# Mutations in a minibinder against a bacterial hemerythrin-like domain-containing protein

The target was a bacterial hemerythrin-like domain-containing protein, or possibly one domain of it.

Target sequence: MPLIEWDENFSVNIDRIDREHRKLIGLINQLHEAMLEQKAQKAMTAIVTEMVDYAQTHFATEELYMEEFRYPDLDLHRVEHQKFIEKTDELRKRVSQGEFVLSLEVMRFLRDWLKGHILGTDKKYAPFLNENGIT

Starting binder sequence: SRLRRLLEGLIAAIREFAKMVPKDGRNKIYLYIDNAKRYFKNGDLVSVIEELVKIAMEVAKFGKENPENIEDAISTYERIGYVAFEIELAAQ

Folding the sequences together gives this model.
């Protein structure tokens, strides 16, 4: 059973963004599956890295849409993206310095952030972009 | 149940790891295992997670103090985190 199962509540009615959200959900489900299979830390780290890199690409897509159509709360949205970047950079730094970082904390962060991003923050721009013809 | 089997498998792995740990740390680990099993039997999944985190702290302490065992410590530490996450999902 996947950690996060896509349903219509995740949709922002923008095909490209929905596709990117599905990819992010797929990556966290892949990470969870690797956890259940007790994969080596190197394999787990590779999946987290791919997810973080893809999230940054996804943020760029969202910000480009919001900037092009002058979404009023673009700066507030960028703050949420920056918080993700700062947290993931902090976690990577701690791991590279030899700190033990509990996977409970990592999974909790990624799951909660992803759901909060898709179901909360991204939903706020959806009506605005849809009214400007983006679907 | 699946959650019971996951916890039992983790405990077995922790007991095997604990054989390398000096008596003081090993006794703490055994106490936390006993607590976790009792909390699990009572359905107190939040307290199970708290005991698992305490075990993880002892595993990390041992690993930092014994570099020749660092890979076993990392492996055990990560497995504790994975099982604790599954228990958290069940508690929600």
């Amino acid at each position: 059973m996947p950690l996060i199962e896509w349903d219509e509540n995740f949709s922002v009615n923008i095909d490209r963004i929905d596709r990117e959200h599905r990819k992010l959900i797929g990556l966290i489900n892949q990470l969870h599956e690797a956890m259940l299979e007790q994969k080596a830390q190197k394999a787990m780290t590779a999946i987290v890295t791919e997810m973080v890199d893809y999230a940054q690409t996804h943020f760029a897509t969202e910000e480009l849409y919001m900037e092009e159509f002058r979404y009023p709360d673009l700066d507030l949205h960028r703050v949420e993206h920056q918080k993700f970047i700062e947290k993931t950079d902090e976690l990577r730094k701690r791991v590279s310095q030899g700190e033990f970082v509990l996977s409970l904390e990592v999974m909790r962060f990624l799951r909660d952030w992803l759901k909060g991003h898709i179901l909360g923050t991204d939903k706020k721009y959806a009506p605005f972009l849809n009214e400007n013809g983006i679907t | 149940s699946r959650l019971r089997r996951l916890l039992e498998g983790l405990i077995a792995a922790i007991r095997e790891f604990a054989k390398m740990v000096p008596k003081d740390g090993r006794n703490k680990i055994y106490l936390y295992i006993d607590n976790a099993k009792r909390y699990f039997k009572n359905g107190d999944l939040v307290s199970v997670i708290e005991e698992l985190v305490k075990i993880a702290m002892e595993v990390a302490k041992f690993g930092k103090e014994n570099p020749e065992n660092i890979e076993d410590a990392i492996s055990t530490y990560e497995r504790i985190g994975y099982v604790a996450f599954e228990i958290e999902l069940a508690a929600q």

All structures and effects on binding were predicted computationally, and none was measured.

## E88Q

E88, on helix 4 of the binder, formed salt bridges with target R108 and R111. Replacing it with glutamine was predicted to be strongly deleterious, so the starting design remained the incumbent. The candidate could not be placed reliably on the target. Glutamine is similar in size but neutral, which suggested that these arginines needed a negative partner.

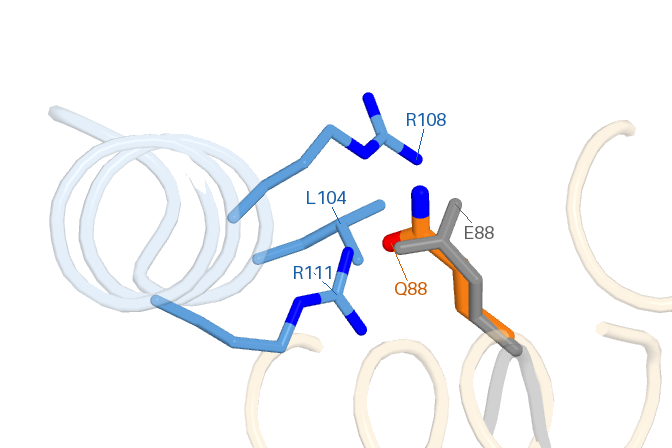
E88Q laid onto the earlier design's pose, with the old side chain gray, the new one orange and target L104, R108 and R111 blue. In every panel, a dashed line is a polar contact in that particular model; the text counts only contacts that most of the models share.

## Y77F

Binder Y77, on helix 4, lay against target loop residues F100, V101 and L102 and hydrogen-bonded to the F100 backbone. With phenylalanine there, the modelled interaction got much stronger, and this candidate became the incumbent. The ring lost the hydrogen bond but kept its loop contacts and added target Q41, while binder A56 reached target L102. Removing the hydroxyl probably let the ring settle better against this largely nonpolar loop.

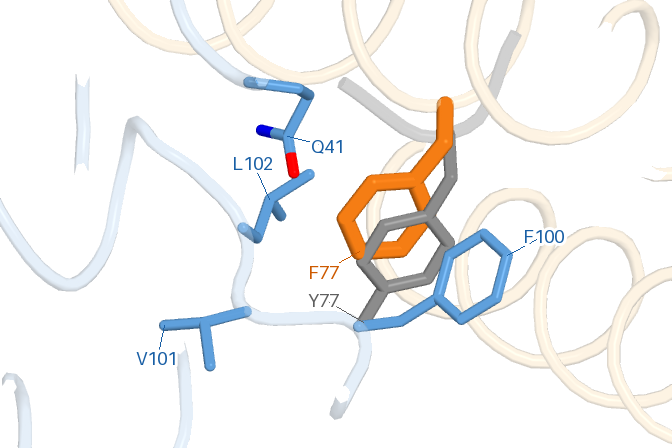
Y77F beside target Q41, F100, V101 and L102.

## G81Y

G81, on binder helix 4, only grazed target M35, L102, S103 and L104. The tyrosine candidate was predicted to bind far more weakly than the incumbent. No dependable bound arrangement emerged, plausibly because the helix approached the target too closely here to admit a bulky side chain.

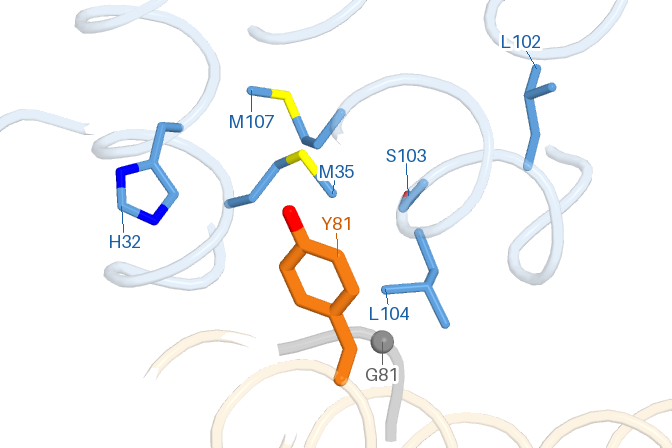
G81Y among target H32, M35, L102, S103, L104 and M107.

## F85I

Isoleucine replaced F85 on binder helix 4, whose ring spanned target L3, H32, M35, L104, M107 and R111. The modelled interaction got much weaker. I85 retained only M35, L104 and M107, suggesting that a compact, branched side chain could not cover this broad, mostly hydrophobic patch.

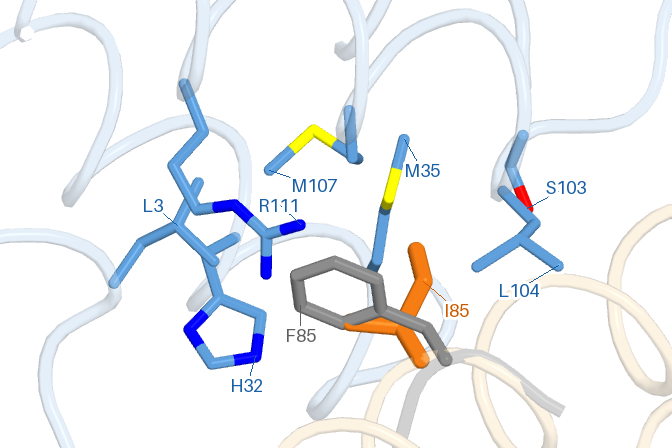
F85I with target L3, H32, M35, L104, M107 and R111.

## A56M

A56, on binder helix 3, rested against target L102. Mutation to methionine was predicted to be highly deleterious. The complex was too uncertain to interpret, but the longer side chain may have crowded the target loop.

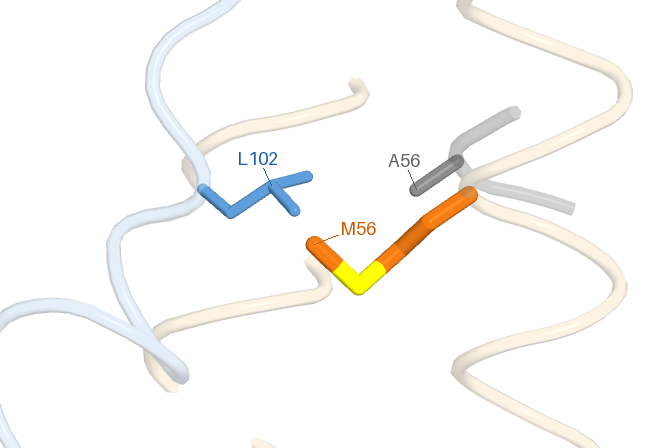
A56M next to target L102.

## A60T

Further along binder helix 3, A60 touched target F100. The threonine candidate was expected to be a much weaker binder. T60 still met F100, but binder A56, K64 and F85 lost contact with target L102, F100 and R111, respectively. The larger, more polar residue may have disturbed how the binder sat against the loop.

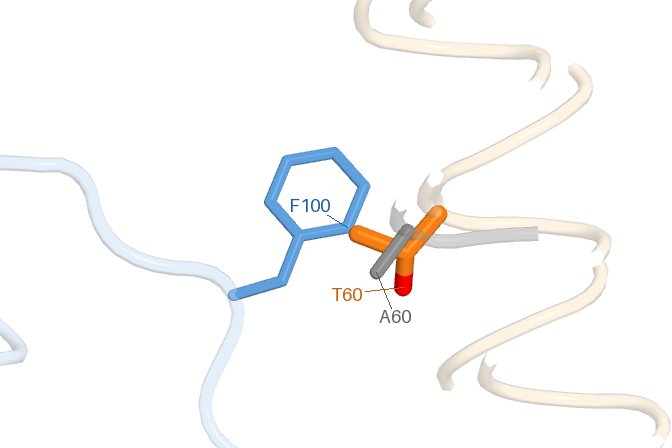
A60T facing target F100.

## F77M

Binder F77, in contact with target Q41, F100, V101 and L102, was changed to methionine. The mutation was predicted to be neutral, and the incumbent kept phenylalanine. M77 preserved all these contacts except V101, and new ones appeared elsewhere, including a salt bridge from binder E71 to target K42. A flexible hydrophobic chain could apparently stand in for the ring.

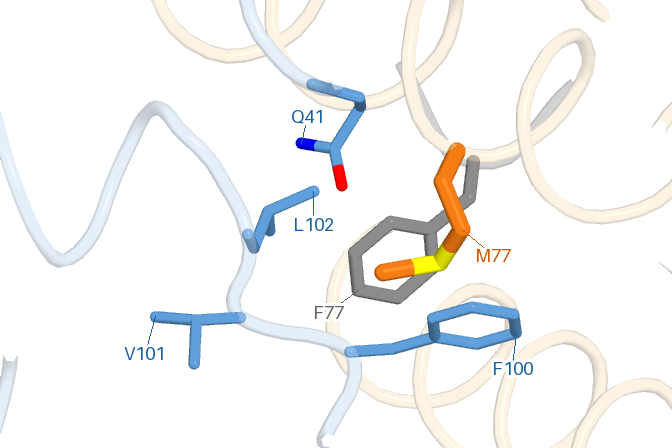
F77M with target Q41, F100, V101 and L102.

## K64T

K64, on binder helix 3, leaned on target F100. Threonine left the modelled interaction essentially unchanged and was not carried forward. T64 scarcely reached the target ring, so the lysine's contact probably contributed little.

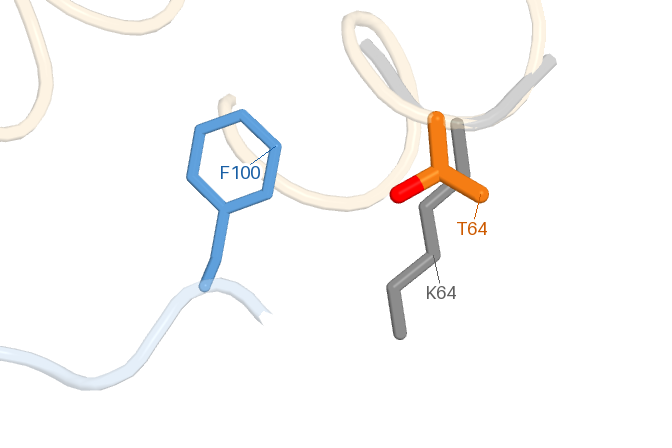
K64T near target F100.

## E78Q

In the incumbent, E78 on helix 4 lay along target Q38, K39, A40 and Q41, hydrogen-bonding to the backbone of K39 and A40. With glutamine instead, the candidate was predicted to bind far more weakly. Q78 touched only Q41, to which it hydrogen-bonded. A neutral amide probably suited the target's backbone NH groups less well than a carboxylate did.

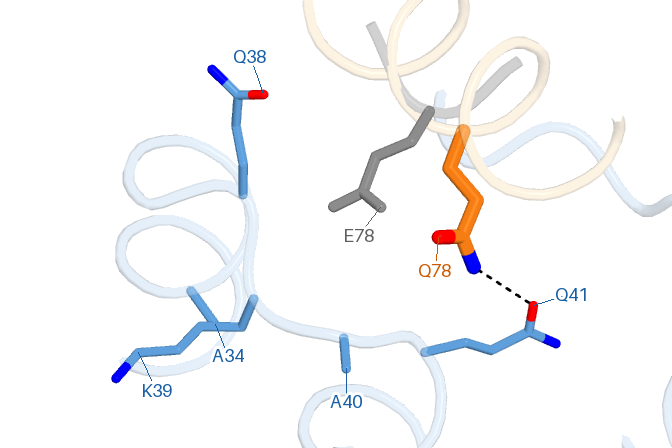
E78Q beside target Q38, K39, A40 and Q41.

## I74L

Leucine replaced I74, which touched target Q41 and F100 from binder helix 4. The predicted effect was neutral, and the incumbent stood. L74 gave up Q41 but kept F100, suggesting that hydrophobic contact with the ring mattered more than the side chain's branching.

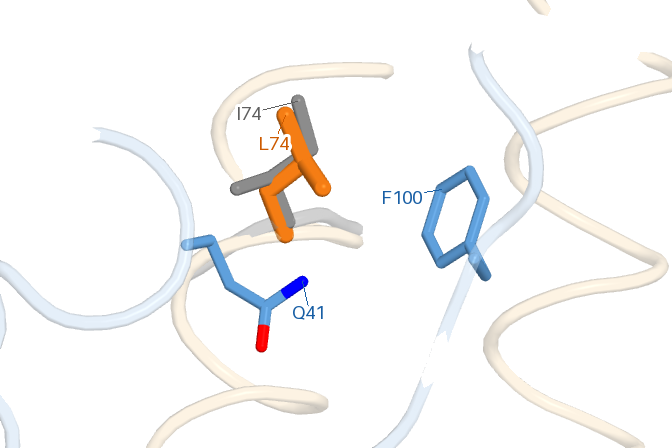
I74L with target Q41 and F100.

## E78Y

Binder E78, which engaged the target from Q38 to Q41, was mutated to tyrosine. A much weaker binder was expected. Y78 touched and hydrogen-bonded to Q41, but the bonds to the K39 and A40 backbone disappeared. A bulky, uncharged ring seemed unable to reproduce the acid's hold on that backbone.

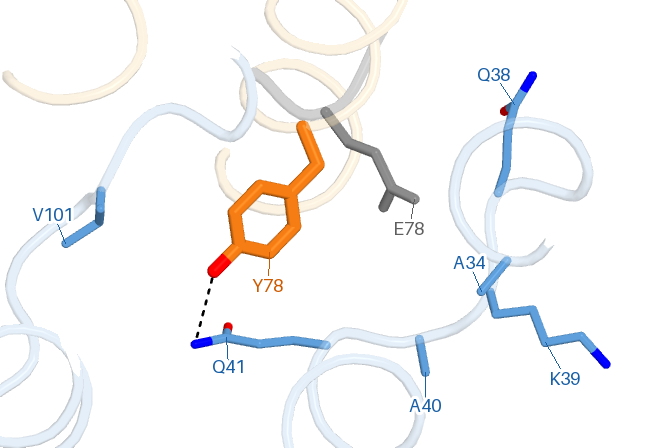
E78Y near target Q38, K39, A40, Q41 and V101.

## E78M

Methionine took the place of binder E78, the hydrogen-bond partner of target K39 and A40. The mutation was predicted to be strongly deleterious. M78 met only target Q41 and formed no hydrogen bond, implying that a chain of similar length was insufficient without the carboxylate.

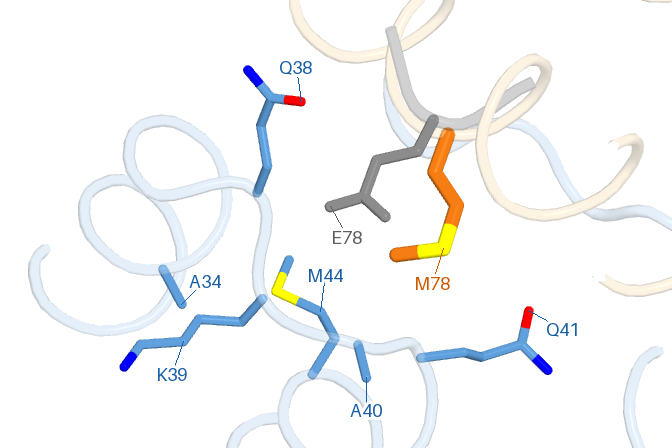
E78M among target Q38, K39, A40, Q41 and M44.

## A56I

Binder A56, which abutted target L102, was changed to isoleucine. The modelled interaction got weaker. I56 kept its contact, but binder F77 lost target V101 and L102, and binder A73 lost target F100. The added bulk probably held the loop away from helix 4.

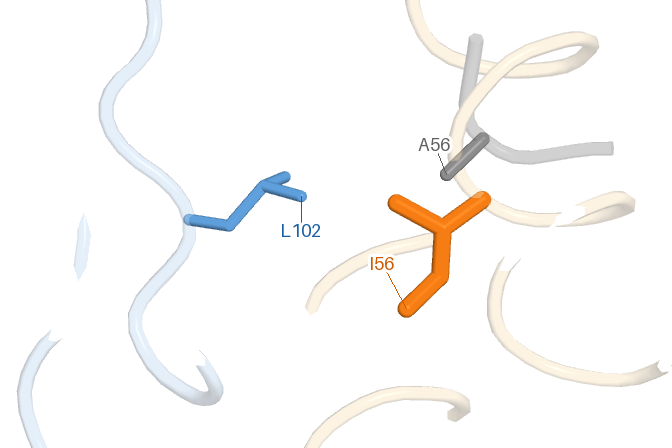
A56I beside target L102.

## F77S

Serine replaced binder F77, whose ring met target Q41 and the loop from F100 to L102. This candidate was predicted to bind much more weakly. S77 merely brushed F100 and L102, and binder A73 also lost contact with F100. The small polar residue likely left a hydrophobic space unfilled.

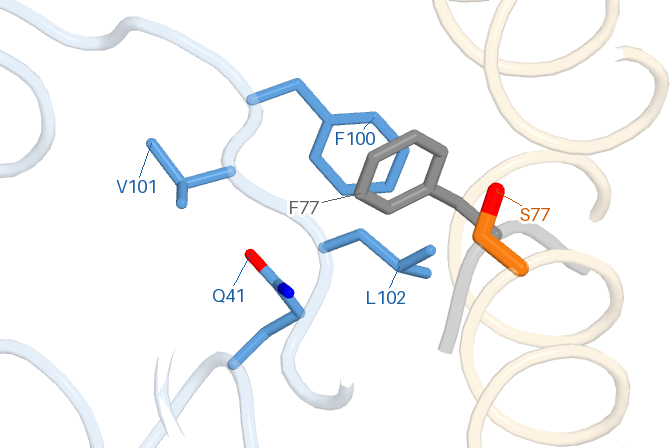
F77S facing target Q41, F100, V101 and L102.

## G81I

Isoleucine was introduced at binder G81, which had only glancing contact with target M35 and L102 to L104. The predicted effect was severely deleterious. As with tyrosine, no credible complex was obtained, consistent with a gap too narrow for a large side chain, even a hydrophobic one.

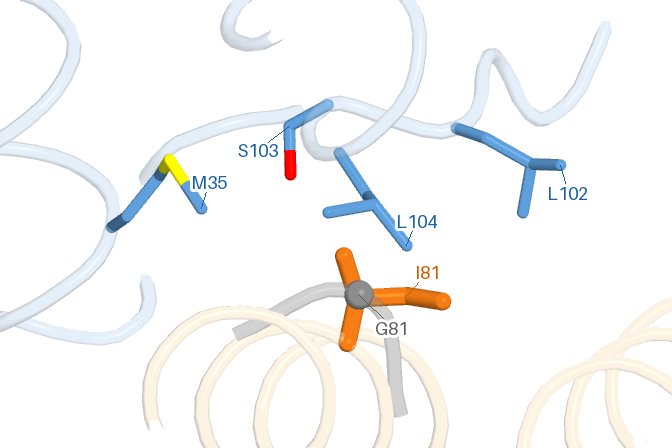
G81I with target M35, L102, S103 and L104.

## F77K

Binder F77, seated against target Q41, F100, V101 and L102, was mutated to lysine. The modelled interaction became far weaker. K77 hydrogen-bonded to Q41 and still touched F100, but binder K64, I70 and A73 all lost contact with that target ring. The charge was probably unwelcome in this nonpolar cluster.

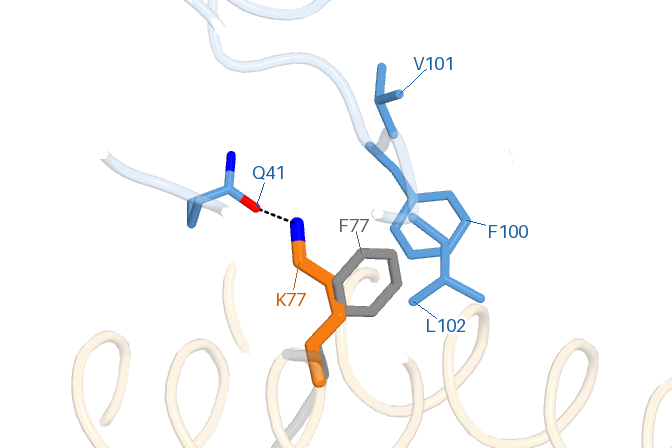
F77K near target Q41, F100, V101 and L102.

## F85R

Binder F85 covered target L3, H32, M35, L104, M107 and R111. The arginine candidate was expected to be a far weaker binder. Its placement was unreliable, but burying a positive charge among hydrophobic residues, close to target R111, would plausibly be costly.

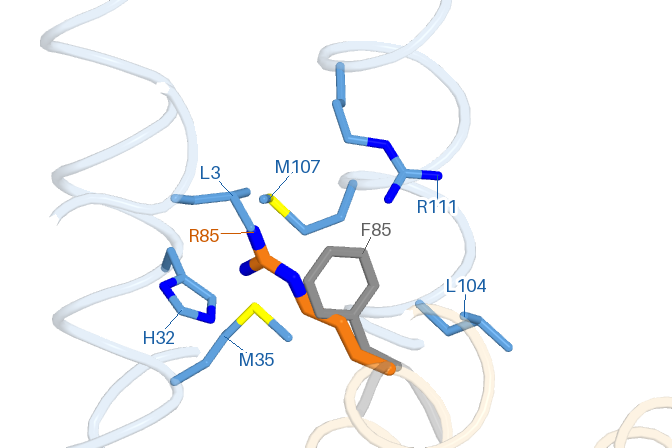
F85R laid onto the earlier design's pose, with target L3, H32, M35, L104, M107 and R111.

## E78D

Aspartate replaced binder E78, which ran along target Q38 to Q41 and bonded to the K39 and A40 backbone. The candidate was predicted to bind more tightly and became the incumbent. D78 hydrogen-bonded to the backbone of A40 and Q41 and to the Q41 side chain, while binder R79 gained contact with target Q38. The shorter chain seemed to position the same negative charge more favorably.

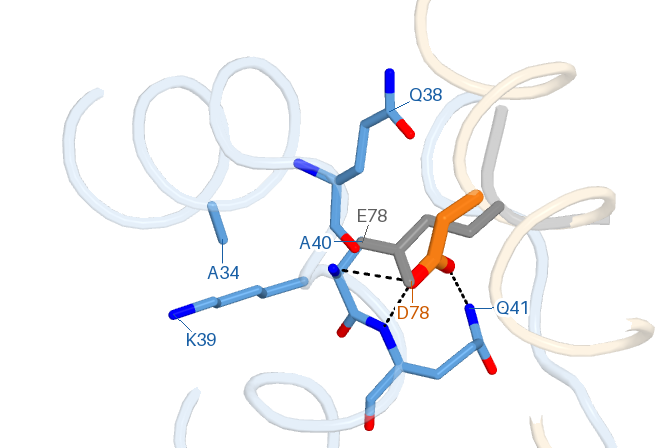
E78D with target Q38, K39, A40 and Q41.

## F77L

With D78 in place, leucine replaced binder F77, which still touched target Q41, F100, V101 and L102. The mutation was predicted to be neutral and was not retained. L77 contacted only Q41 and F100, and binder D78 lost its bond to the Q41 side chain. The contacts did not explain why these losses cost so little, although leucine, like methionine, preserved hydrophobic bulk.

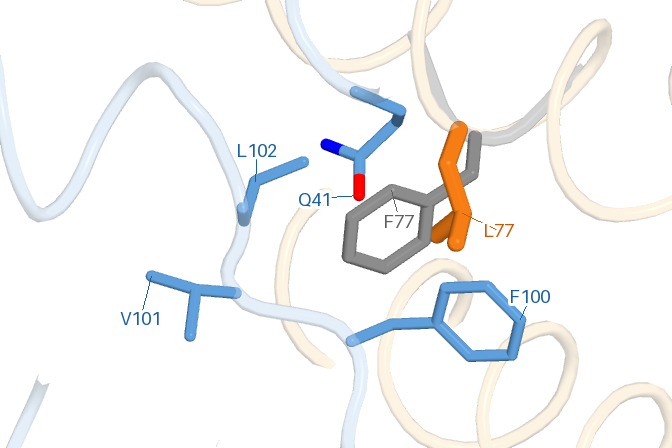
F77L beside target Q41, F100, V101 and L102.

## Y77F/E78D

The best design overall carried Y77F/E78D and was predicted to bind much more tightly than the starting design, with a confidently modelled interface.

Final binder sequence: SRLRRLLEGLIAAIREFAKMVPKDGRNKIYLYIDNAKRYFKNGDLVSVIEELVKIAMEVAKFGKENPENIEDAISTFDRIGYVAFEIELAAQ

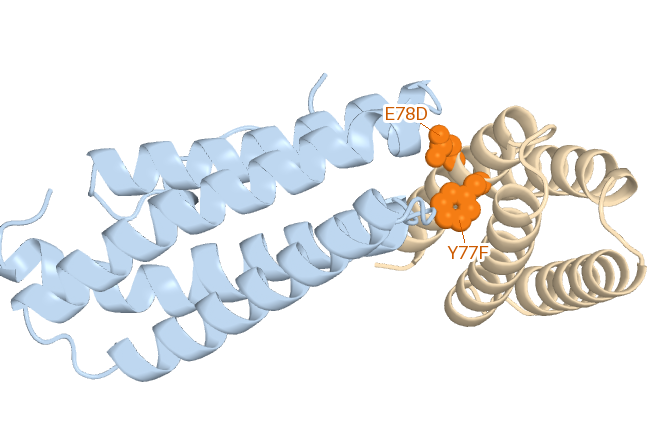
The final complex, with the target pale blue, the binder pale orange and the Y77F/E78D side chains as orange spheres.

The predictions favored an interface carried by binder helix 4, with hydrophobic anchors at positions 77 and 85. Position 77, facing the target loop from F100 to L102, needed a sizeable nonpolar side chain: phenylalanine, methionine and leucine were comparable, whereas tyrosine, serine and lysine fared far worse. At position 85, phenylalanine suited the patch around target M35, L104 and M107 much better than isoleucine or arginine.

Acidic residues were favored at binder position 78, preferably aspartate against the target backbone at A40 and Q41, and at position 88, where glutamate paired with target R108. Binder G81, A56 and A60 were best kept small, while positions 64 and 74 tolerated the mutations tried. The predictions argued against neutralizing either acid, placing polar groups at the hydrophobic anchors, or adding bulk where the helices lay close to the target.